# Swapping side chains on a nanobody against dynein heavy chain 7

The target is axonemal dynein heavy chain 7 from the pufferfish Takifugu, and the sequence used may be just one domain of it. The site is a mostly helical surface with a short loop, mixing charged, polar and hydrophobic side chains.

Target sequence: MEEVREVVSTESIKPRECITDYDKYATLVSGEAEEDVKNFLSRPYTFQEILANIVHYQNLAEQIQYTSAEVVQYGMFEVQSHKLVNALVERTKDLQQKLTARILQDHQDINKKLCDEFENISRKMIIPSDMQELMELKEFINEVETTEMPVFHQRLLDSNKQLRFLMDSVSLSPSHLQLNAQTNQLFESLPPIFEKHKHIMNTTIEQYQSGMKGASPP

Starting nanobody: EVQLVESGGGTVQPGGSLRLSCEVSGTFFLIDFMGWDRQAPGKQRELVATILNNGELIYADSVKGRFAISRDKDKNTVYLEMNNLKPEDTAVYYCDVLVKLRRRGSQEFSWGQGTQVTVSS

A model of the two together, with the target as the first chain:
Amino acid sequence: MEEVREVVSTESIKPRECITDYDKYATLVSGEAEEDVKNFLSRPYTFQEILANIVHYQNLAEQIQYTSAEVVQYGMFEVQSHKLVNALVERTKDLQQKLTARILQDHQDINKKLCDEFENISRKMIIPSDMQELMELKEFINEVETTEMPVFHQRLLDSNKQLRFLMDSVSLSPSHLQLNAQTNQLFESLPPIFEKHKHIMNTTIEQYQSGMKGASPP
Amino acid sequence: EVQLVESGGGTVQPGGSLRLSCEVSGTFFLIDFMGWDRQAPGKQRELVATILNNGELIYADSVKGRFAISRDKDKNTVYLEMNNLKPEDTAVYYCDVLVKLRRRGSQEFSWGQGTQVTVSS
Repeated sequence: MEEVREVVSTESIKPRECITDYDKYATLVSGEAEEDVKNFLSRPYTFQEILANIVHYQNLAEQIQYTSAEVVQYGMFEVQSHKLVNALVERTKDLQQKLTARILQDHQDINKKLCDEFENISRKMIIPSDMQELMELKEFINEVETTEMPVFHQRLLDSNKQLRFLMDSVSLSPSHLQLNAQTNQLFESLPPIFEKHKHIMNTTIEQYQSGMKGASPP
Repeated sequence: EVQLVESGGGTVQPGGSLRLSCEVSGTFFLIDFMGWDRQAPGKQRELVATILNNGELIYADSVKGRFAISRDKDKNTVYLEMNNLKPEDTAVYYCDVLVKLRRRGSQEFSWGQGTQVTVSS
């Protein structure tokens, strides 16, 4: 602020025009952009909304660099302009990094929750000991397949979109990649488990219903 | 991680017999069920026989009275004795197992690579 002085009156119109151009970026100078990102992250958002924020700051950084190229041509605030441009670009990068770090954390949290949910479903897949338990398990599998599995699938699709962005944006740790692989493997393991249990249950029901047919006394 | 080693397949004439075996190894807490499925070319995989943790035996109708499933709990091995084999029994036979893992009580369902059974004159 103080570095952009009021030396406008003496000779160069380009420094004043440069200052006026940077008024478009006033939210970066004032700290309002940092507060906007903080407020955005403090409320519910979609992956598309957070990506739009990242793209916004990427575009802003490009605009700042384009404006800087024009100012350097005239040589007058060369040192001050470079420092100001560098500071503004660094702020956009810091904001982009904060948004990207949140996506990284969200991706990890989603996968961990999904793993816990898949493991909980697996633990409830108990071999029934009587007809009542069998019918309860049949109803449980039907509810999970019709109600929860489509939601899990959509959450995995969303997680995969986040992963694709992250792979292009940051270095992912082996443990983060391992969690992602584990989450997908657990999800893919559930349908074969459901099908096997349903086959066993249906065969068991048929045996109970036709017990006299299948158990011919000698 | 569970590993399955299948053996005992081969070629026999109609009316012949084969005995399949499958040893389950690796780290797990207990076996919920183990058994055999089969898949003929161009057909869907079907259950052949399953033995449950409580000792209950499940057979497909097409093999009842001809096939017998048994288990050696000490070796974690399942056997399928196949008698009076017919050409329609020709398929790849897969051992399968569902185990509970000690860690977190989660499950692992695994299949072997399969063993060919061919019944031809």

All structures and outcomes here come from computation, not from measurement. Residues are numbered sequentially along each chain, not by an antibody scheme. Swaps are always in the binder, and target residues are identified as such. Each trial modifies the template, meaning the best design so far. The first template is the starting nanobody, which has no reliably predicted position on the target.

## Trial 1: F33N + L57R + G105P

Would F33N + L57R + G105P change predicted binding?

Result: Yes, it is predicted to be weaker. The swaps remove hydrophobic side chains from CDR1 and CDR2 and stiffen CDR3. Neither design docks reliably, so contacts cannot explain the drop.

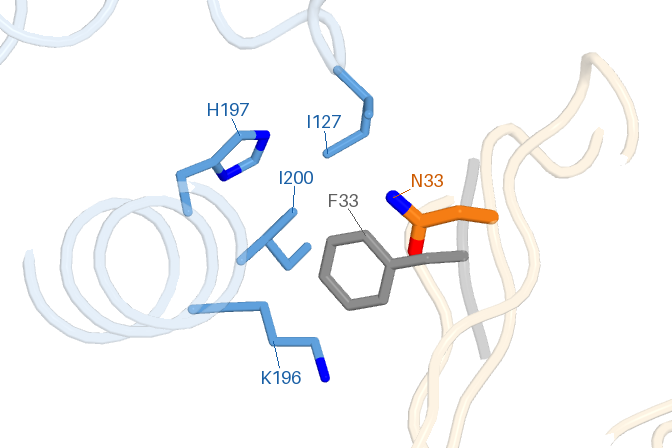
F33N near target I127, K196, H197 and I200, with the old side chain gray, the new one orange and target residues blue. Here and below, any dashes link polar atoms that lie close in one sampled model; some don't hold up in repeat predictions, and the text doesn't count them.

## Trial 2: L57F + D96Q

If the template acquires L57F + D96Q, which way does modelled binding move?

Result: Downward, most likely. CDR2 gains an aromatic ring and CDR3 loses a negative charge, but there is still no dependable pose to interpret.

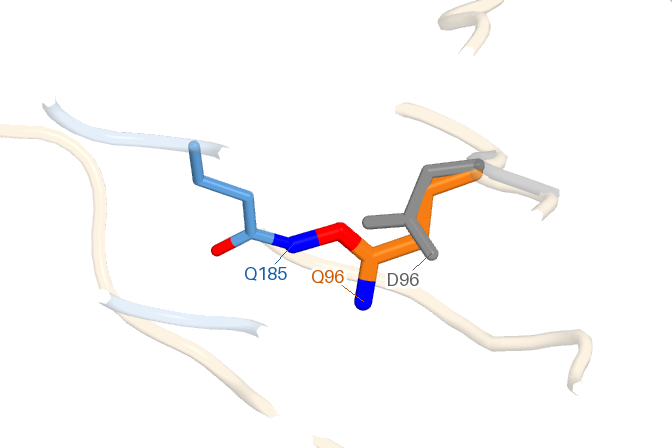
D96Q near target Q185, with the old binder laid onto the new pose.

## Trial 3: F33Y + E56Y

With F33Y + E56Y swapped in, is the binder expected to hold on differently?

Result: Yes, it is predicted to hold on better, and this becomes the template. A credible pose appears. Y33 in CDR1 lies against target I127, K196, H197 and I200 and hydrogen-bonds to target H197, while Y56 in CDR2 only grazes target T204. Tyrosine keeps phenylalanine's ring and adds a hydroxyl, which plausibly suits this partly polar patch, though neither swap is tested alone.

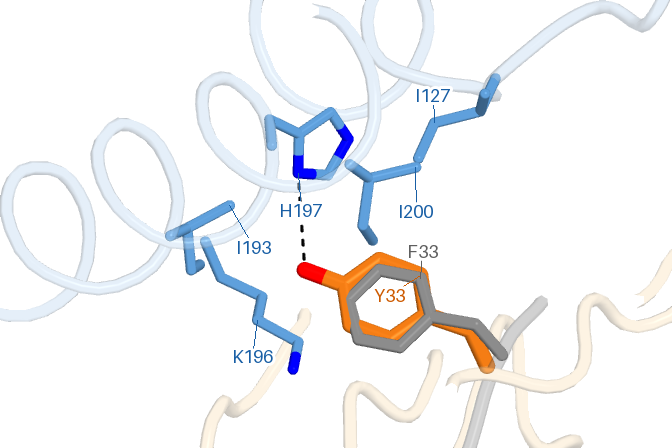
F33Y with target I127, I193, K196, H197 and I200.

## Trial 4: I58L + G105L

Does I58L + G105L impair predicted binding?

Result: Yes, modelled binding is badly impaired. In the template, I58 in CDR2 rests on target T203, and the G105 backbone in CDR3 hydrogen-bonds to target S122. The variant no longer docks convincingly. The loop may need glycine's flexibility, or position 58 may need isoleucine's shape.

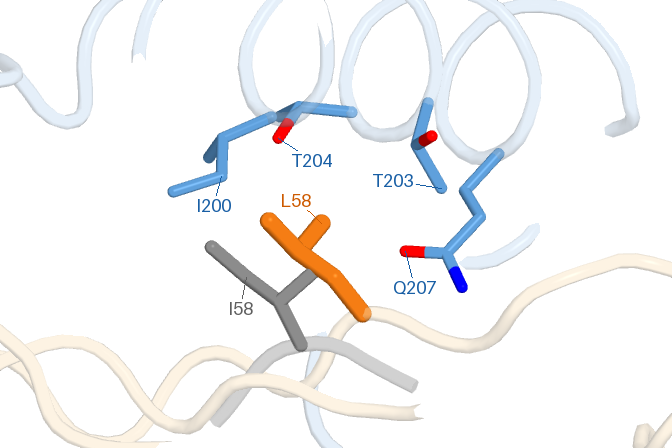
I58L with target I200, T203, T204 and Q207.

## Trial 5: K100L + S106V + Q107N

Is predicted binding diminished in the K100L + S106V + Q107N variant?

Result: Yes, the prediction is weaker. In the template's CDR3, K100 and Q107 both hydrogen-bond to target S122, Q107 also contacts target I193, and S106 brushes target E119. The variant's pose is uncertain. Leucine's side chain cannot replace lysine's hydrogen bond, which is one possible cause.

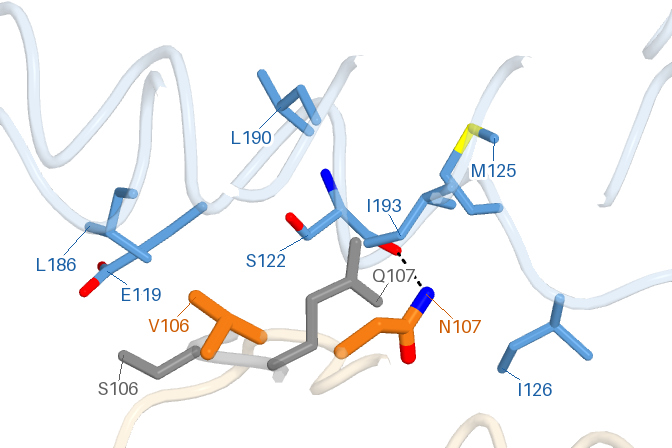
Q107N and S106V with target E119, S122, M125, I126, L186, L190 and I193.

## Trial 6: D32R + L98F + Q107N

Rank D32R + L98F + Q107N against the template: which is predicted to bind more strongly?

Result: The variant appears stronger and becomes the template. R32 in CDR1 leans on target I126, where aspartate had no lasting contact. In CDR3, L98 reached only target I193, whereas F98 also covers target M125 and H197, suggesting that a broad ring fills this patch better. N107 still hydrogen-bonds to target S122 but gives up packing on target I193.

Elsewhere, binder R104 gains a salt bridge to target E119, binder L52 leaves target I127, and binder D61 comes near the like-charged target E206. No one swap can take the credit.

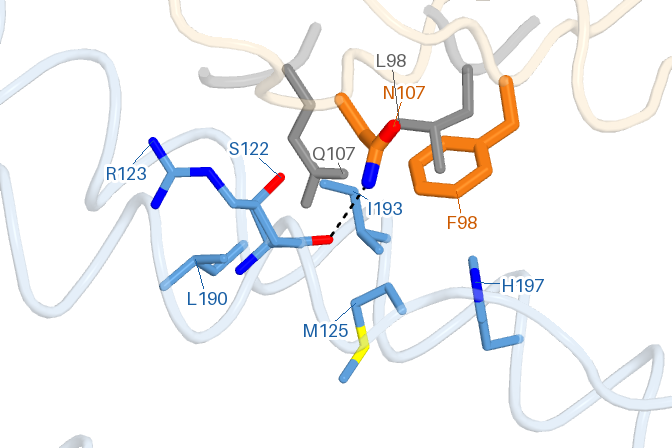
Q107N and L98F with target S122, R123, M125, L190, I193 and H197.

## Trial 7: R104Y + F109D

Would R104Y + F109D leave predicted binding any different?

Result: Yes, it is predicted to be far weaker, with no reliable pose. In the template's CDR3, R104 pairs with target E119, and F109 lies across target P192, I193 and K196. The swaps remove that charge pair and put a carboxylate in place of a ring on a largely nonpolar surface. Either could matter.

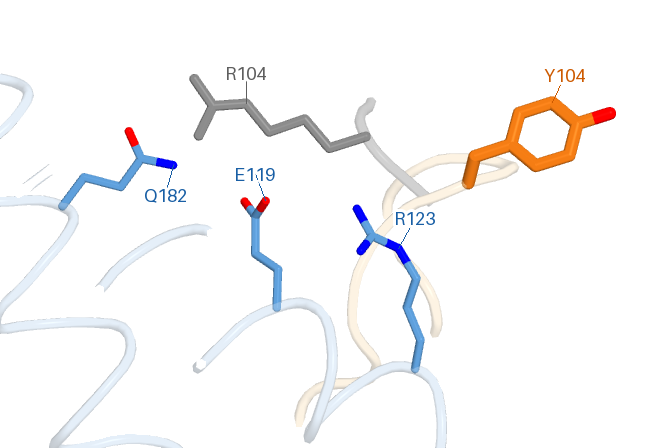
R104Y with target E119, R123 and Q182, the variant laid onto the earlier design's pose.

## Trial 8: R104Q + F109S

If the template takes on R104Q + F109S, where does modelled binding go?

Result: Sharply downward, most likely, and docking again becomes uncertain. Glutamine cannot form the salt bridge, and serine is too small to cover F109's patch. Simply avoiding a negative charge at 109 does not rescue the pair.

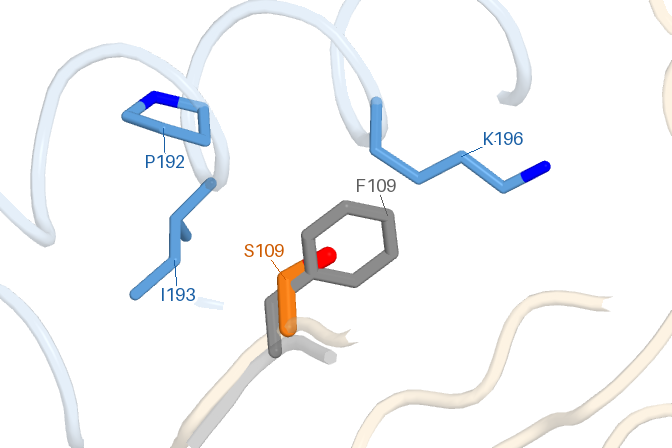
F109S with target P192, I193 and K196.

## Trial 9: Y56L + D96E

If we swap in Y56L + D96E, does the predicted hold change?

Result: Yes, the modelled binder loses much of its hold and has no settled pose. Y56 only skims target T204 and Q207, whereas D96 in CDR3 sits against target K196 in a salt bridge. Glutamate keeps the charge but is longer, so it may fit poorly there. The leucine could also contribute.

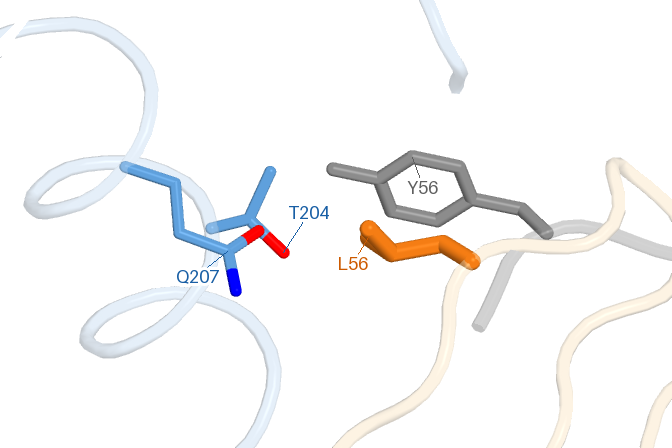
Y56L with target T204 and Q207.

## Trial 10: N54Y + F98M + F109I

Does N54Y + F98M + F109I impair modelled binding?

Result: Yes, the predicted loss is large, and the pose becomes unreliable. N54 in CDR2 has only slight contact with target S129, but both phenylalanines pack around target I193. Their replacements are also hydrophobic, so ring shape may matter, unless the bulky Y54 is responsible.

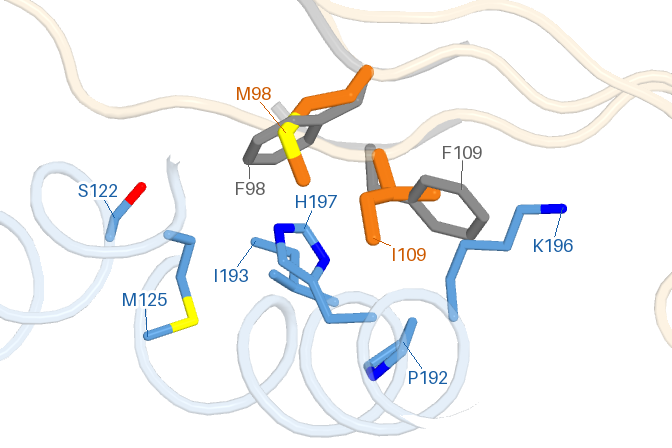
F98M and F109I with target S122, M125, P192, I193, K196 and H197, the variant laid onto the earlier design's pose.

## Trial 11: Y56S

Is predicted binding diminished in the Y56S variant?

Result: No, it is enhanced in the prediction, and the variant becomes the template. Serine gives up tyrosine's glancing contacts with target T204 and Q207 and makes no steady ones of its own. Binder D61 also no longer sits near target E206, so a small shift may relieve charge repulsion. The ring at 56 looks dispensable, which casts more suspicion on D96E in trial 9.

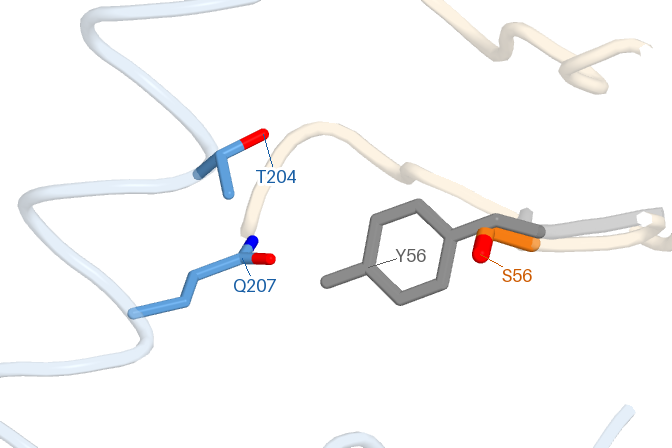
Y56S with target T204 and Q207.

## Trial 12: L30R

Which is predicted to bind more strongly, L30R or the template?

Result: The template comes out stronger. Neither leucine nor arginine at this CDR1 position touches the target consistently, so the contacts do not explain the difference.

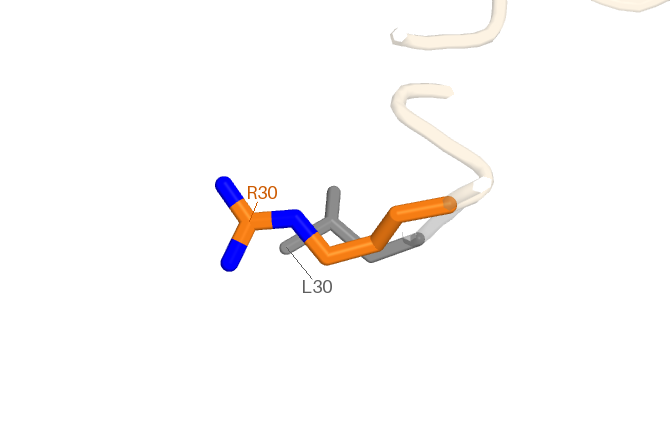
L30R, with no target residue close enough to draw.

## Trial 13: Y33L + F98D + S106G

Would Y33L + F98D + S106G alter predicted binding?

Result: Yes, it is predicted to be much weaker, without a credible pose. Y33 and F98 both contact target H197. Leucine cannot make Y33's hydrogen bond, and aspartate brings charge to where F98 meets target M125 and I193. These seem likelier causes than losing S106's light touch on target E119 and S122.

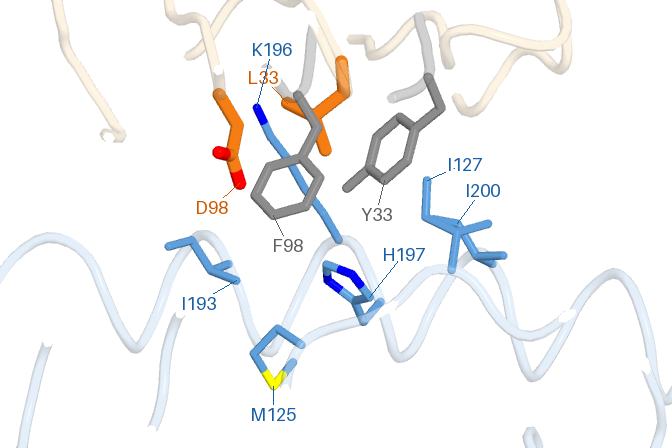
Y33L and F98D with target M125, I127, I193, K196, H197 and I200.

## Trial 14: L57Y + F98H + R104G

Suppose the template acquires L57Y + F98H + R104G: which way does predicted binding move?

Result: Far downward, most likely, with docking uncertain. In this template, L57 has no steady contact and R104 only grazes target R123. That points toward F98H, whose smaller, more polar ring may suit target M125 and I193 poorly, although glycine could also loosen CDR3.

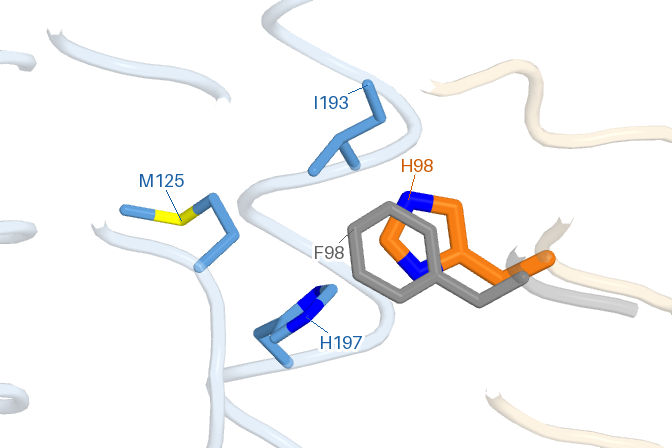
F98H with target M125, I193 and H197.

## Trial 15: T50V + S106V

With T50V + S106V swapped in, does the modelled grip change?

Result: Yes, it is predicted to hold better, and this becomes the template. V50 in CDR2 packs against target I200 as threonine did, but offers a methyl in place of a hydroxyl. V106 rests on target E119, which serine merely brushed. Both plausibly improve nonpolar packing. With S106V and Q107N now both in improved designs, K100L is the leading suspect in trial 5.

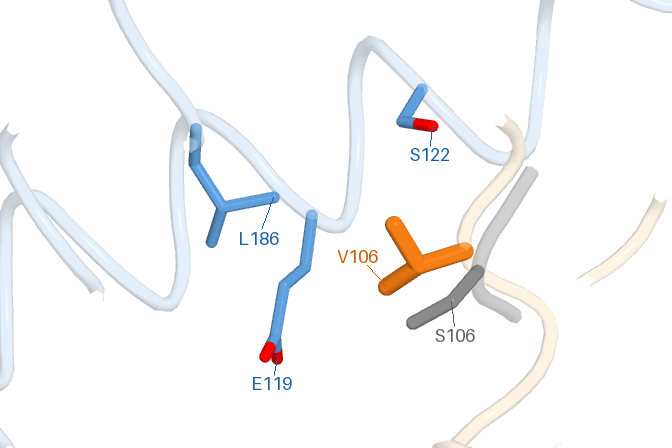
S106V with target E119, S122 and L186.

## Trial 16: R104Y

Does R104Y impair predicted binding?

Result: No, modelled binding is left about the same, and the template stays. R104 here forms salt bridges with target D116 and E119 but lies near the positive target R123. Tyrosine loses both the bridges and the repulsion, keeps the backbone hydrogen bond to target R123, and packs against and hydrogen-bonds to target Q182. The changes seem to cancel. This suggests F109D drove the loss in trial 7, although that template differed.

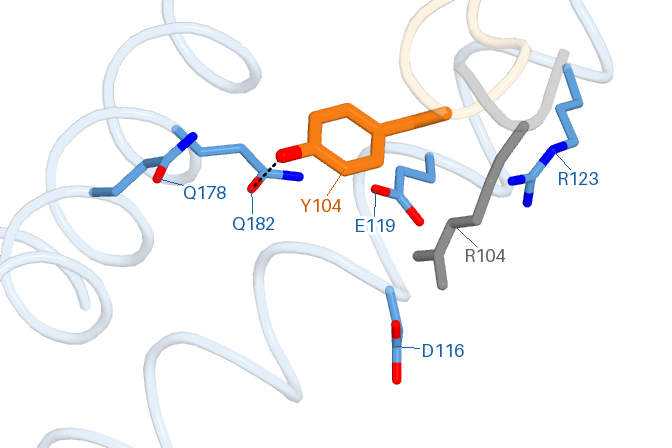
R104Y with target D116, E119, R123, Q178 and Q182.

## The best design

The trial 15 design is the best overall. It carries D32R + F33Y + T50V + E56S + L98F + S106V + Q107N, docks with confidence and is predicted to bind far better than the start.

Final sequence: EVQLVESGGGTVQPGGSLRLSCEVSGTFFLIRYMGWDRQAPGKQRELVAVILNNGSLIYADSVKGRFAISRDKDKNTVYLEMNNLKPEDTAVYYCDVFVKLRRRGVNEFSWGQGTQVTVSS

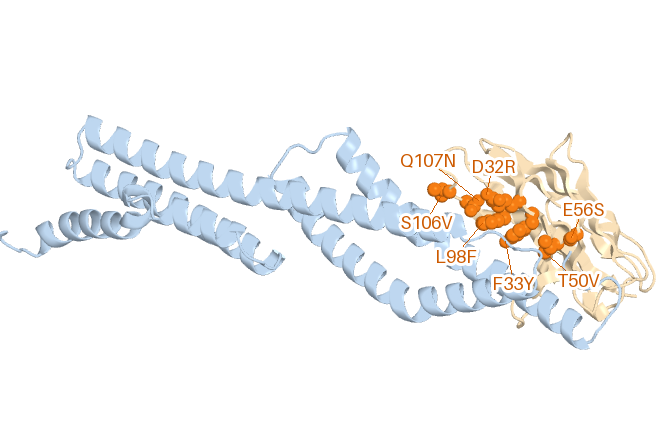
The final complex, with the target pale blue, the binder pale orange and side chains that differ from the start as orange spheres.

## What this target wants

The predictions favor aromatic rings over the target surface from P192 to I200 and the neighboring loop. Binder Y33 packs there and hydrogen-bonds to target H197, F98 covers target M125, I193 and H197, and F109 covers target P192 and K196. Nonpolar binder L47, V50, I58 and W111 extend this packing, and R32 reaches target I126.

The modelled interface also pairs target K196 with two binder aspartates, D37 and D96. Binder N107 hydrogen-bonds to target S122, V106 packs on target E119, and Y59 and D61 hydrogen-bond to target Q207. Binder position 104 accepts arginine or tyrosine, and at 56 serine is favored over tyrosine.

The predictions argue against replacing the rings at binder 33, 98 and 109, lengthening D96, or giving up K100 or G105, though all of these were changed only in combination with other swaps. They also disfavor L30R, even though it makes no steady contact with the target.